The target was a DUF4352 domain-containing protein from Jiangella.

Target sequence: MSHGWWRRNRLALPAMVLALGALAWPASEPAREQWWPNGEHVVHSPGADGWAAVDGIELRLAEFGPAEAPGPDDPLPAGHTVWRAEIEGTPATQSVDCDTELEDTEGSRYGDDSRHLPLFDDDTFGLTCGGPEPGGVVYFMLPDDREPSAVRVRSIGTLPDYWLLPTG

Starting binder: SDDYGLDDDDEAFISMLIDIAEEYFRRYYGYYLDDDDLERIRRILRRRYARYKDFYGDDGPYHFGRAFMRYLRRQ

In silico complex, binder last:
């Protein structure tokens, strides 16, 4: 006989929620993208040590620079450069679902493009905001004549507060 | 250790996450994960899941499952 916690459905409940979420979440993305970005109004910039904090979740831009195109067979549009941002975080009990944009010096914003990362690599679990192993690597594609200014990290769970991580 | 102190319930949870990943990639990308991929994925999930259990205790599976779902959504 298994222990009594089997009857509590301790693992079954999370699995059911995840299965339902995994099936529904991709289908809901167009609506979420349409409504989600409206509301980034309170900027949190790094202090002297380079860390920016929102709701106790600390992030910093550890490395940033041009990178080779993701994947050897993926064509880049002519006149574009790929930029790689390595974001570090400190462990935190709060964890949020966060997205990134790269902002250039003229104020244009570019969404992250993580579709070319290796599947299920320890270093590529994606950007995690909070929890025991926060941080991650994100990639952006910009026209060659644009200069990055900052990485913006945002979450619906923390709006209107967001992280602004200057590149330079 | 190789099993990170995980019991049969933990391994069943990890297997269920792997099943979700297989269905997700097959459905949305047309990819079948081969045995080498699955072994690598299981190793990674065991390590990270154990970290979440150590950090969150009984809430570890919930928080790890949320992190896993965020990862899949980004793919």
């Amino acid at each position: 006989m298994s222990h009594g916690w089997w009857r509590r459905n301790r693992l079954a409940l999370p699995a059911m929620v995840l299965a339902l979420g995994a099936l529904a979440w991709p289908a809901s993305e167009p609506a979420r993208e349409q409504w989600w970005p409206n509301g980034e109004h309170v900027v949190h910039s790094p202090g002297a040590d380079g860390w920016a904090a929102v709701d106790g979740i600390e992030l910093r831009l550890a490395e940033f620079g041009p990178a080779e195109a993701p994947g050897p067979d993926d064509p880049l549009p002519a006149g574009h450069t790929v930029w790689r941002a390595e974001i570090e975080g400190t462990p935190a009990t709060q964890s949020v679902d966060c997205d990134t944009e790269l902002e250039d010096t003229e104020g244009s914003r570019y969404g992250d493009d993580s579709r070319h990362l290796p599947l299920f690599d320890d270093d590529t679990f994606g950007l995690t905001c909070g929890g025991p192993e926060p941080g991650g690597v994100v990639y952006f594609m910009l026209p060659d004549d644009r200069e990055p200014s900052a990485v913006r990290v945002r979450s619906i769970g923390t709006l209107p507060d967001y992280w602004l991580l200057p590149t330079g | 250790s190789d099993d990170y102190g995980l019991d049969d319930d933990d391994e069943a949870f990890i297997s269920m996450l792997i099943d979700i990943a297989e269905e997700y990639f097959r459905r949305y990308y047309g990819y079948y994960l081969d045995d080498d991929d699955l072994e690598r994925i299981r190793r990674i999930l065991r390590r990270r899941y154990a970290r979440y259990k150590d950090f969150y205790g009984d809430d570890g599976p919930y928080h790890f499952g949320r992190a896993f779902m965020r990862y899949l959504r980004r793919q």

All structures and outcomes here were predicted by computation at the binding interface, not measured.

With Leu33Ile and Arg48Pro together, predicted binding dropped sharply. Binder Leu33, in a loop, had only grazed target Leu119, but Arg48 in helix 2 had hydrogen-bonded to the target's Asp122 backbone, lain against Phe125 and paired with Glu133. The variant could not be placed reliably. Proline cannot make those polar contacts and disrupts helices, so it was the likelier culprit.

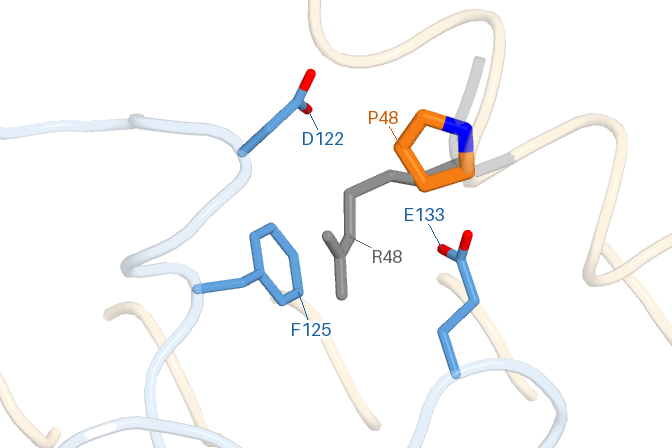
Arg48Pro overlaid on the earlier pose, with the old side chain gray, the new one orange, and target Asp122, Phe125 and Glu133 blue. Each close-up shows one of several predicted models, with close polar atoms joined by dashes; the text goes by what most predictions agree on, which may be fewer bonds.

For Arg47Thr with Phe55Leu, computed affinity fell far below the running best, still the starting binder. In helix 2, Arg47 had formed salt bridges with target Asp122 and Glu133, while Phe55 had covered the target loops around Ala92 and Pro132. No reliable pose emerged, and losing either the charge or the ring could have been responsible.

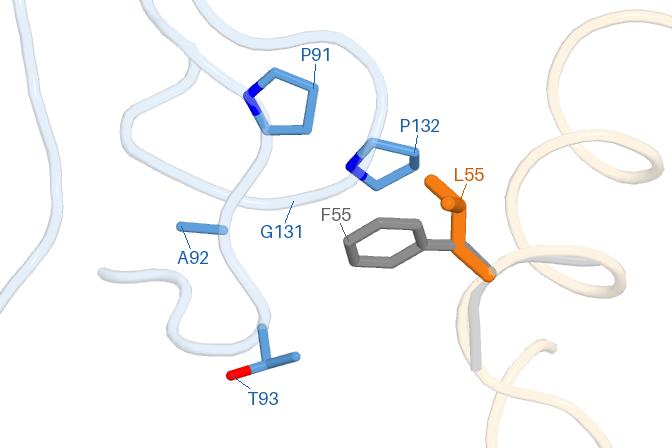
Phe55Leu overlaid on the earlier pose, beside target Pro91, Ala92, Thr93, Gly131 and Pro132.

With Ile44Met, the binder was expected to bind about as tightly. In helix 2, isoleucine had touched target Phe120 and Asp121, whereas methionine reached Phe120, Asp122 and Phe125. Elsewhere, binder Arg66 gained a salt bridge and Arg40 lost a hydrogen bond. The edit was not kept.

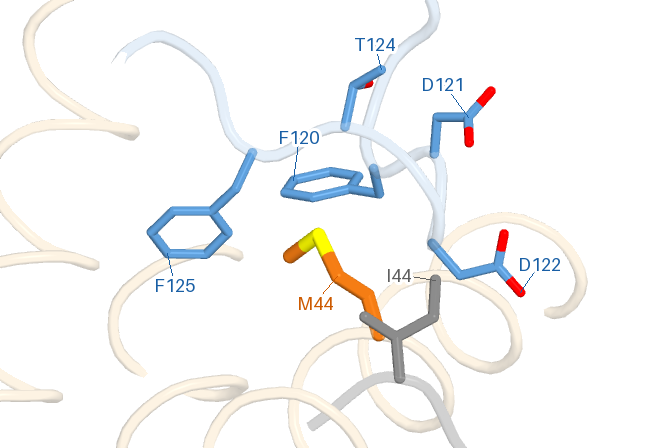
Ile44Met near target Phe120, Asp121, Asp122 and Phe125.

Ile41Leu with Arg70His seemed to help predicted binding, and this variant became the running best. Binder position 41, in helix 2, rested on target Phe120 either way. In helix 3, Arg70 had hydrogen-bonded to target Ser95 and touched Val96 and Asp97. Histidine stayed against Asp97 and hydrogen-bonded to the target's Cys98 backbone and Asp99. Those bonds plausibly helped, although this variant did not separate the edits.

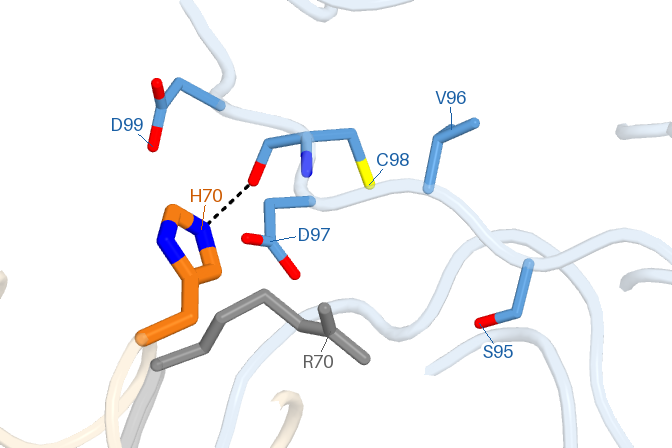
Arg70His beside the target stretch from Ser95 to Asp99.

Arg51Val improved modelled binding and was carried forward. This helix 2 position gave up its salt bridge to target Glu133 but still lay against Pro132 and Glu133, and binder Arg48 gained a hydrogen bond to the target's Asp122 backbone. A compact nonpolar group may have suited the proline ring better than a long, charged one.

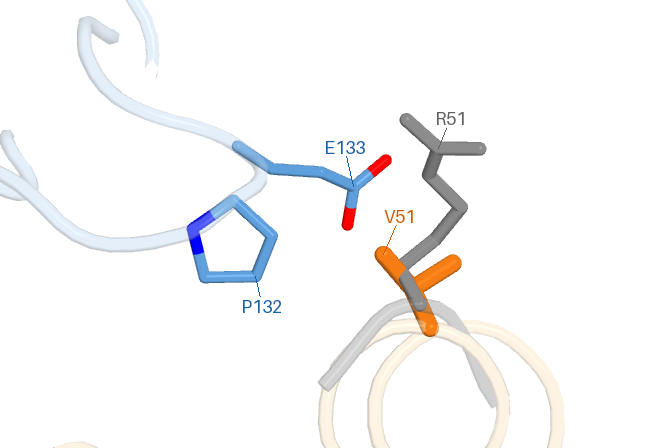
Arg51Val beside target Pro132 and Glu133.

Given Phe25Trp and Tyr52Ala, predicted binding dropped. In helix 1, tryptophan met target Leu119 and Phe120 just as phenylalanine had. In helix 2, alanine scarcely reached target Pro132, where tyrosine had rested. Aromatic rings pack well against proline, so that loss was a reasonable explanation, though tryptophan's bulk may also have mattered.

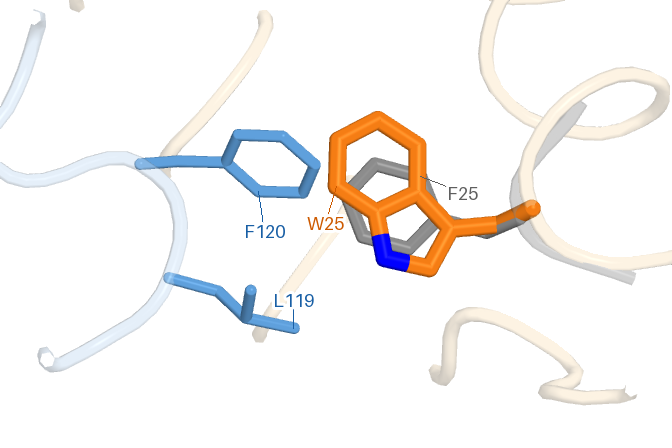
Phe25Trp beside target Leu119 and Phe120.

His70Lys diminished computed affinity relative to the running best. Lysine kept the contact with target Asp97 and the bond to the Cys98 backbone, and added a bond to the Leu127 backbone. However, the hydrogen bond to target Asp99 disappeared, as did binder Arg66's salt bridge to Asp97. Histidine's geometry apparently mattered more than positive charge, even beside acidic residues.

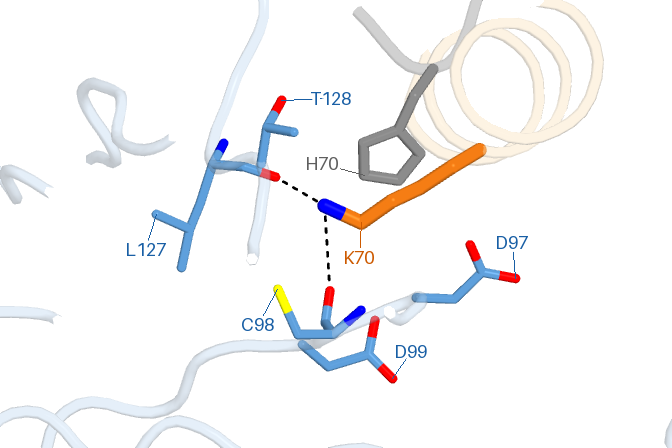
His70Lys among target Asp97, Cys98, Asp99, Leu127 and Thr128.

With His70Arg, the binder was expected to bind less tightly. Restoring arginine preserved the packing against target Asp97 but removed the hydrogen bonds to Cys98 and Asp99. Because binder Leu41 remained, this variant isolated position 70 and supported a role for histidine in the earlier gain.

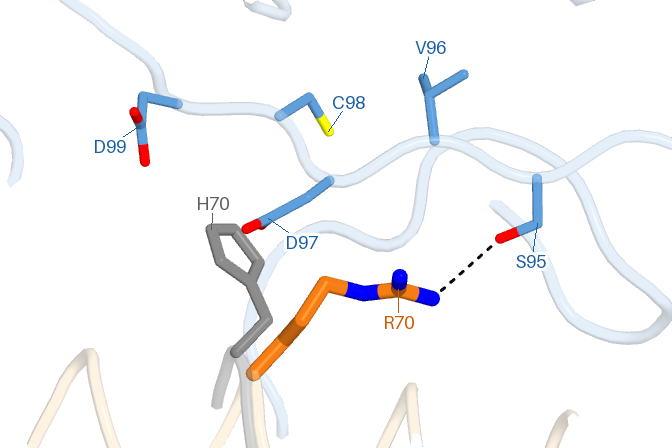
His70Arg beside the target stretch from Ser95 to Asp99.

Tyr31Met combined with His70Arg seemed to hurt predicted binding. Tyr31, in a binder loop, had leaned on target Leu119, which methionine hardly reached. Arginine again lacked histidine's hydrogen bonds. Since His70Arg alone had been unfavorable, the effect of Tyr31Met remained unclear.

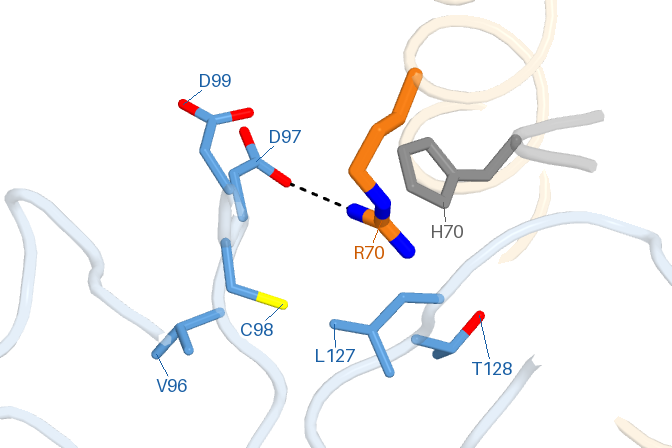
His70Arg with target Val96 to Asp99, Leu127 and Thr128.

Ile44Lys weakened modelled binding. In the running best, isoleucine touched target Phe120, Asp121, Asp122 and Phe125. Lysine kept the aromatic contacts and formed a salt bridge with Asp122, but binder Arg47 and Arg48 lost theirs to that residue, and Arg48 also lost its bond to the Asp122 backbone. The new charge probably competed for a partner that was already well served.

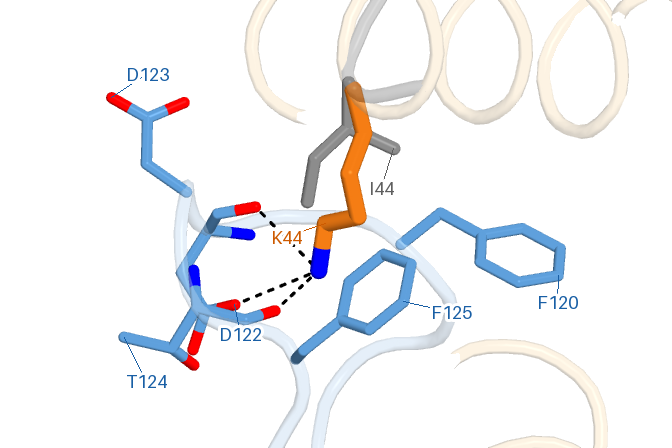
Ile44Lys near target Phe120, Asp122 and Phe125, with the old binder overlaid on the new pose.

Given Phe13Met and Arg66Leu, predicted binding stayed about level, and neither edit was kept. In helix 1, Phe13 had no steady target contact in the running best, and methionine only brushed target Ala15. In helix 3, position 66 exchanged a salt bridge with target Asp97 for nonpolar contact with Leu18. Binder Arg73 and Arg74 gained salt bridges while Arg48 and His70 lost bonds to the target backbone, so the changes may have cancelled out.

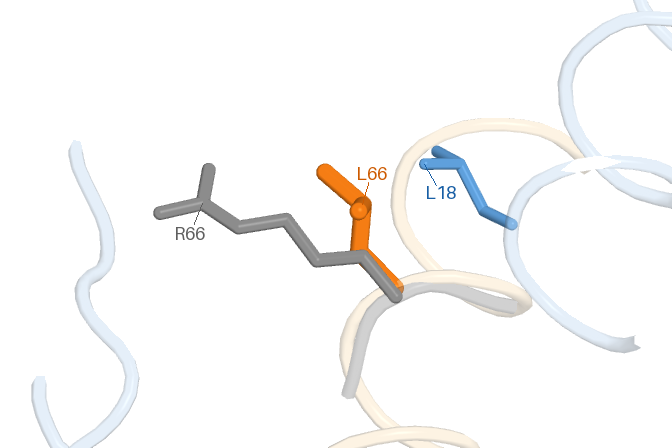
Arg66Leu beside target Leu18, with the old binder overlaid on the new pose.

Ile44Met, tried again, improved computed affinity over the running best and was kept. Methionine lay against target Phe120, Asp122 and Phe125, all of which isoleucine had by then been touching. The pose shifted, and binder Arg47 settled against Asp122. The flexible side chain may have fitted the aromatic patch better, but the contacts did not clearly explain why the same edit had been neutral before. Its value apparently depended on the intervening edits.

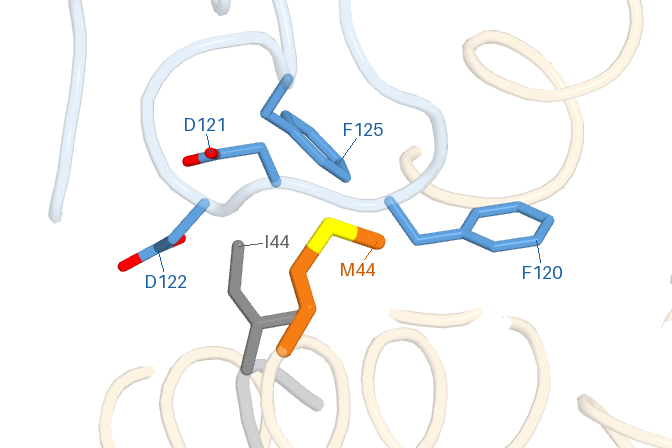
Ile44Met among target Phe120, Asp121, Asp122 and Phe125.

With Tyr56Asn, the binder was expected to bind less tightly. This helix 2 tyrosine had hydrogen-bonded to the target's Thr93 backbone and pressed against Thr93 and Pro132. Asparagine only skimmed Pro132, and the pose moved. Although polar, it was probably too short to replace either the hydroxyl or the ring.

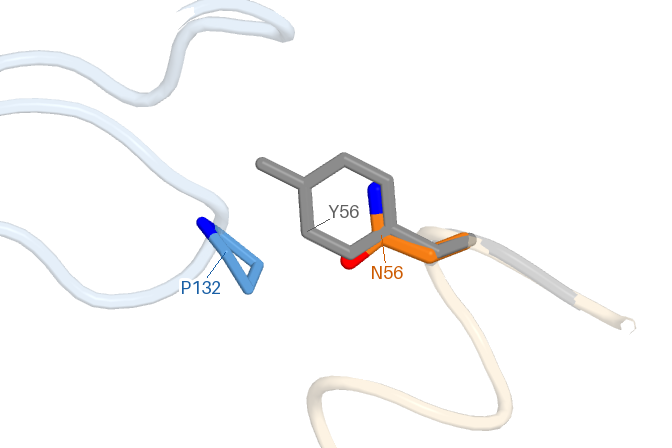
Tyr56Asn beside target Pro132, with the old binder overlaid on the new pose.

Val51Ser seemed to matter little for predicted binding, so valine stayed. Serine lost the contact with target Pro132 but remained against Glu133 and hydrogen-bonded to it. This apparently even trade suggested that small size counted for more here than nonpolar character.

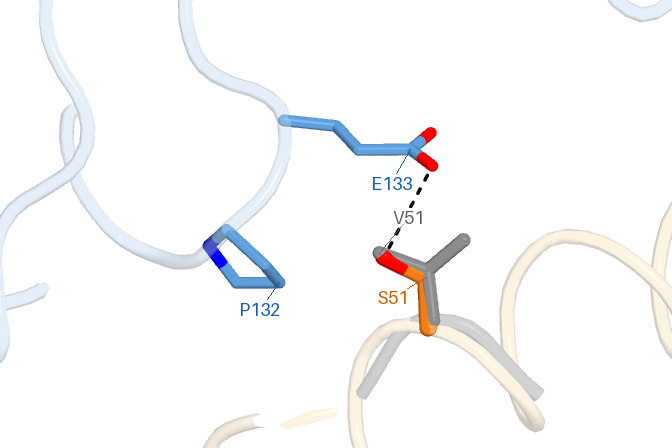
Val51Ser beside target Pro132 and Glu133.

Arg74Lys had no clear effect on modelled binding and was not adopted. From helix 3, arginine had hydrogen-bonded to the target backbone at Phe125 and Leu127. In a shifted pose, lysine instead formed salt bridges with target Asp99 and Asp112 and a backbone hydrogen bond to Ser114, which presumably compensated.

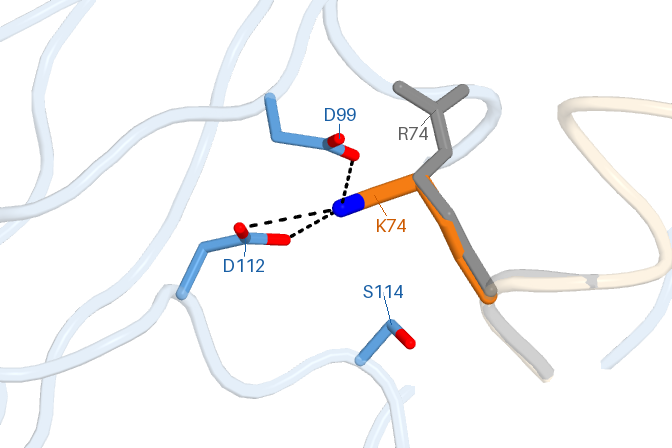
Arg74Lys near target Asp99, Asp112 and Ser114, with the old binder overlaid on the new pose.

The best design overall carried Ile41Leu, Ile44Met, Arg51Val and Arg70His. It had a confidently modelled interface and was predicted to bind far better than the start.

Final binder: SDDYGLDDDDEAFISMLIDIAEEYFRRYYGYYLDDDDLERLRRMLRRRYAVYKDFYGDDGPYHFGRAFMHYLRRQ

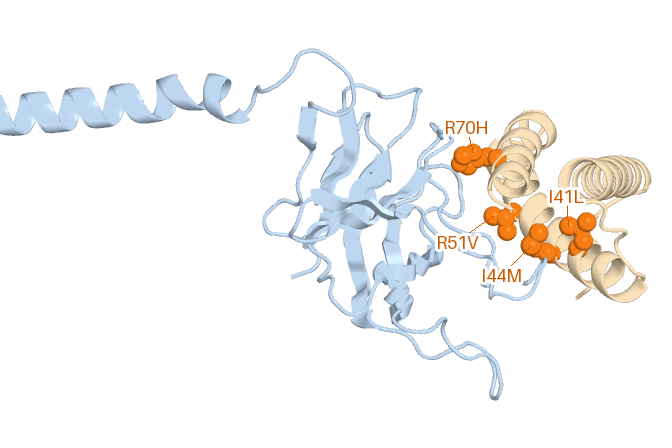
The final complex, with the target pale blue, the binder pale orange and the edited side chains as orange spheres.

Taken together, the predictions favored a binder whose helices 2 and 3 lay across a site made mostly of target loops. Target Phe120 and Phe125 formed a hydrophobic patch, covered by binder Phe25, Leu41, Tyr71 and a flexible Met44. Beside it, binder Arg47 and Arg48 supplied positive charge for target Asp122 and Glu133. Around target Thr93 and Pro132, the favored binder had aromatic rings at 52, 55 and 56, with only Tyr56 tested alone, and a small residue at 51. At target Cys98 and Asp99, the predictions preferred a hydrogen-bonding histidine at binder position 70, while position 74 accepted arginine or lysine.

The predictions argued against lysine or arginine at binder position 70, a competing positive charge at 44, shrinking the aromatic side chains of helix 2 and, probably, placing proline within that helix.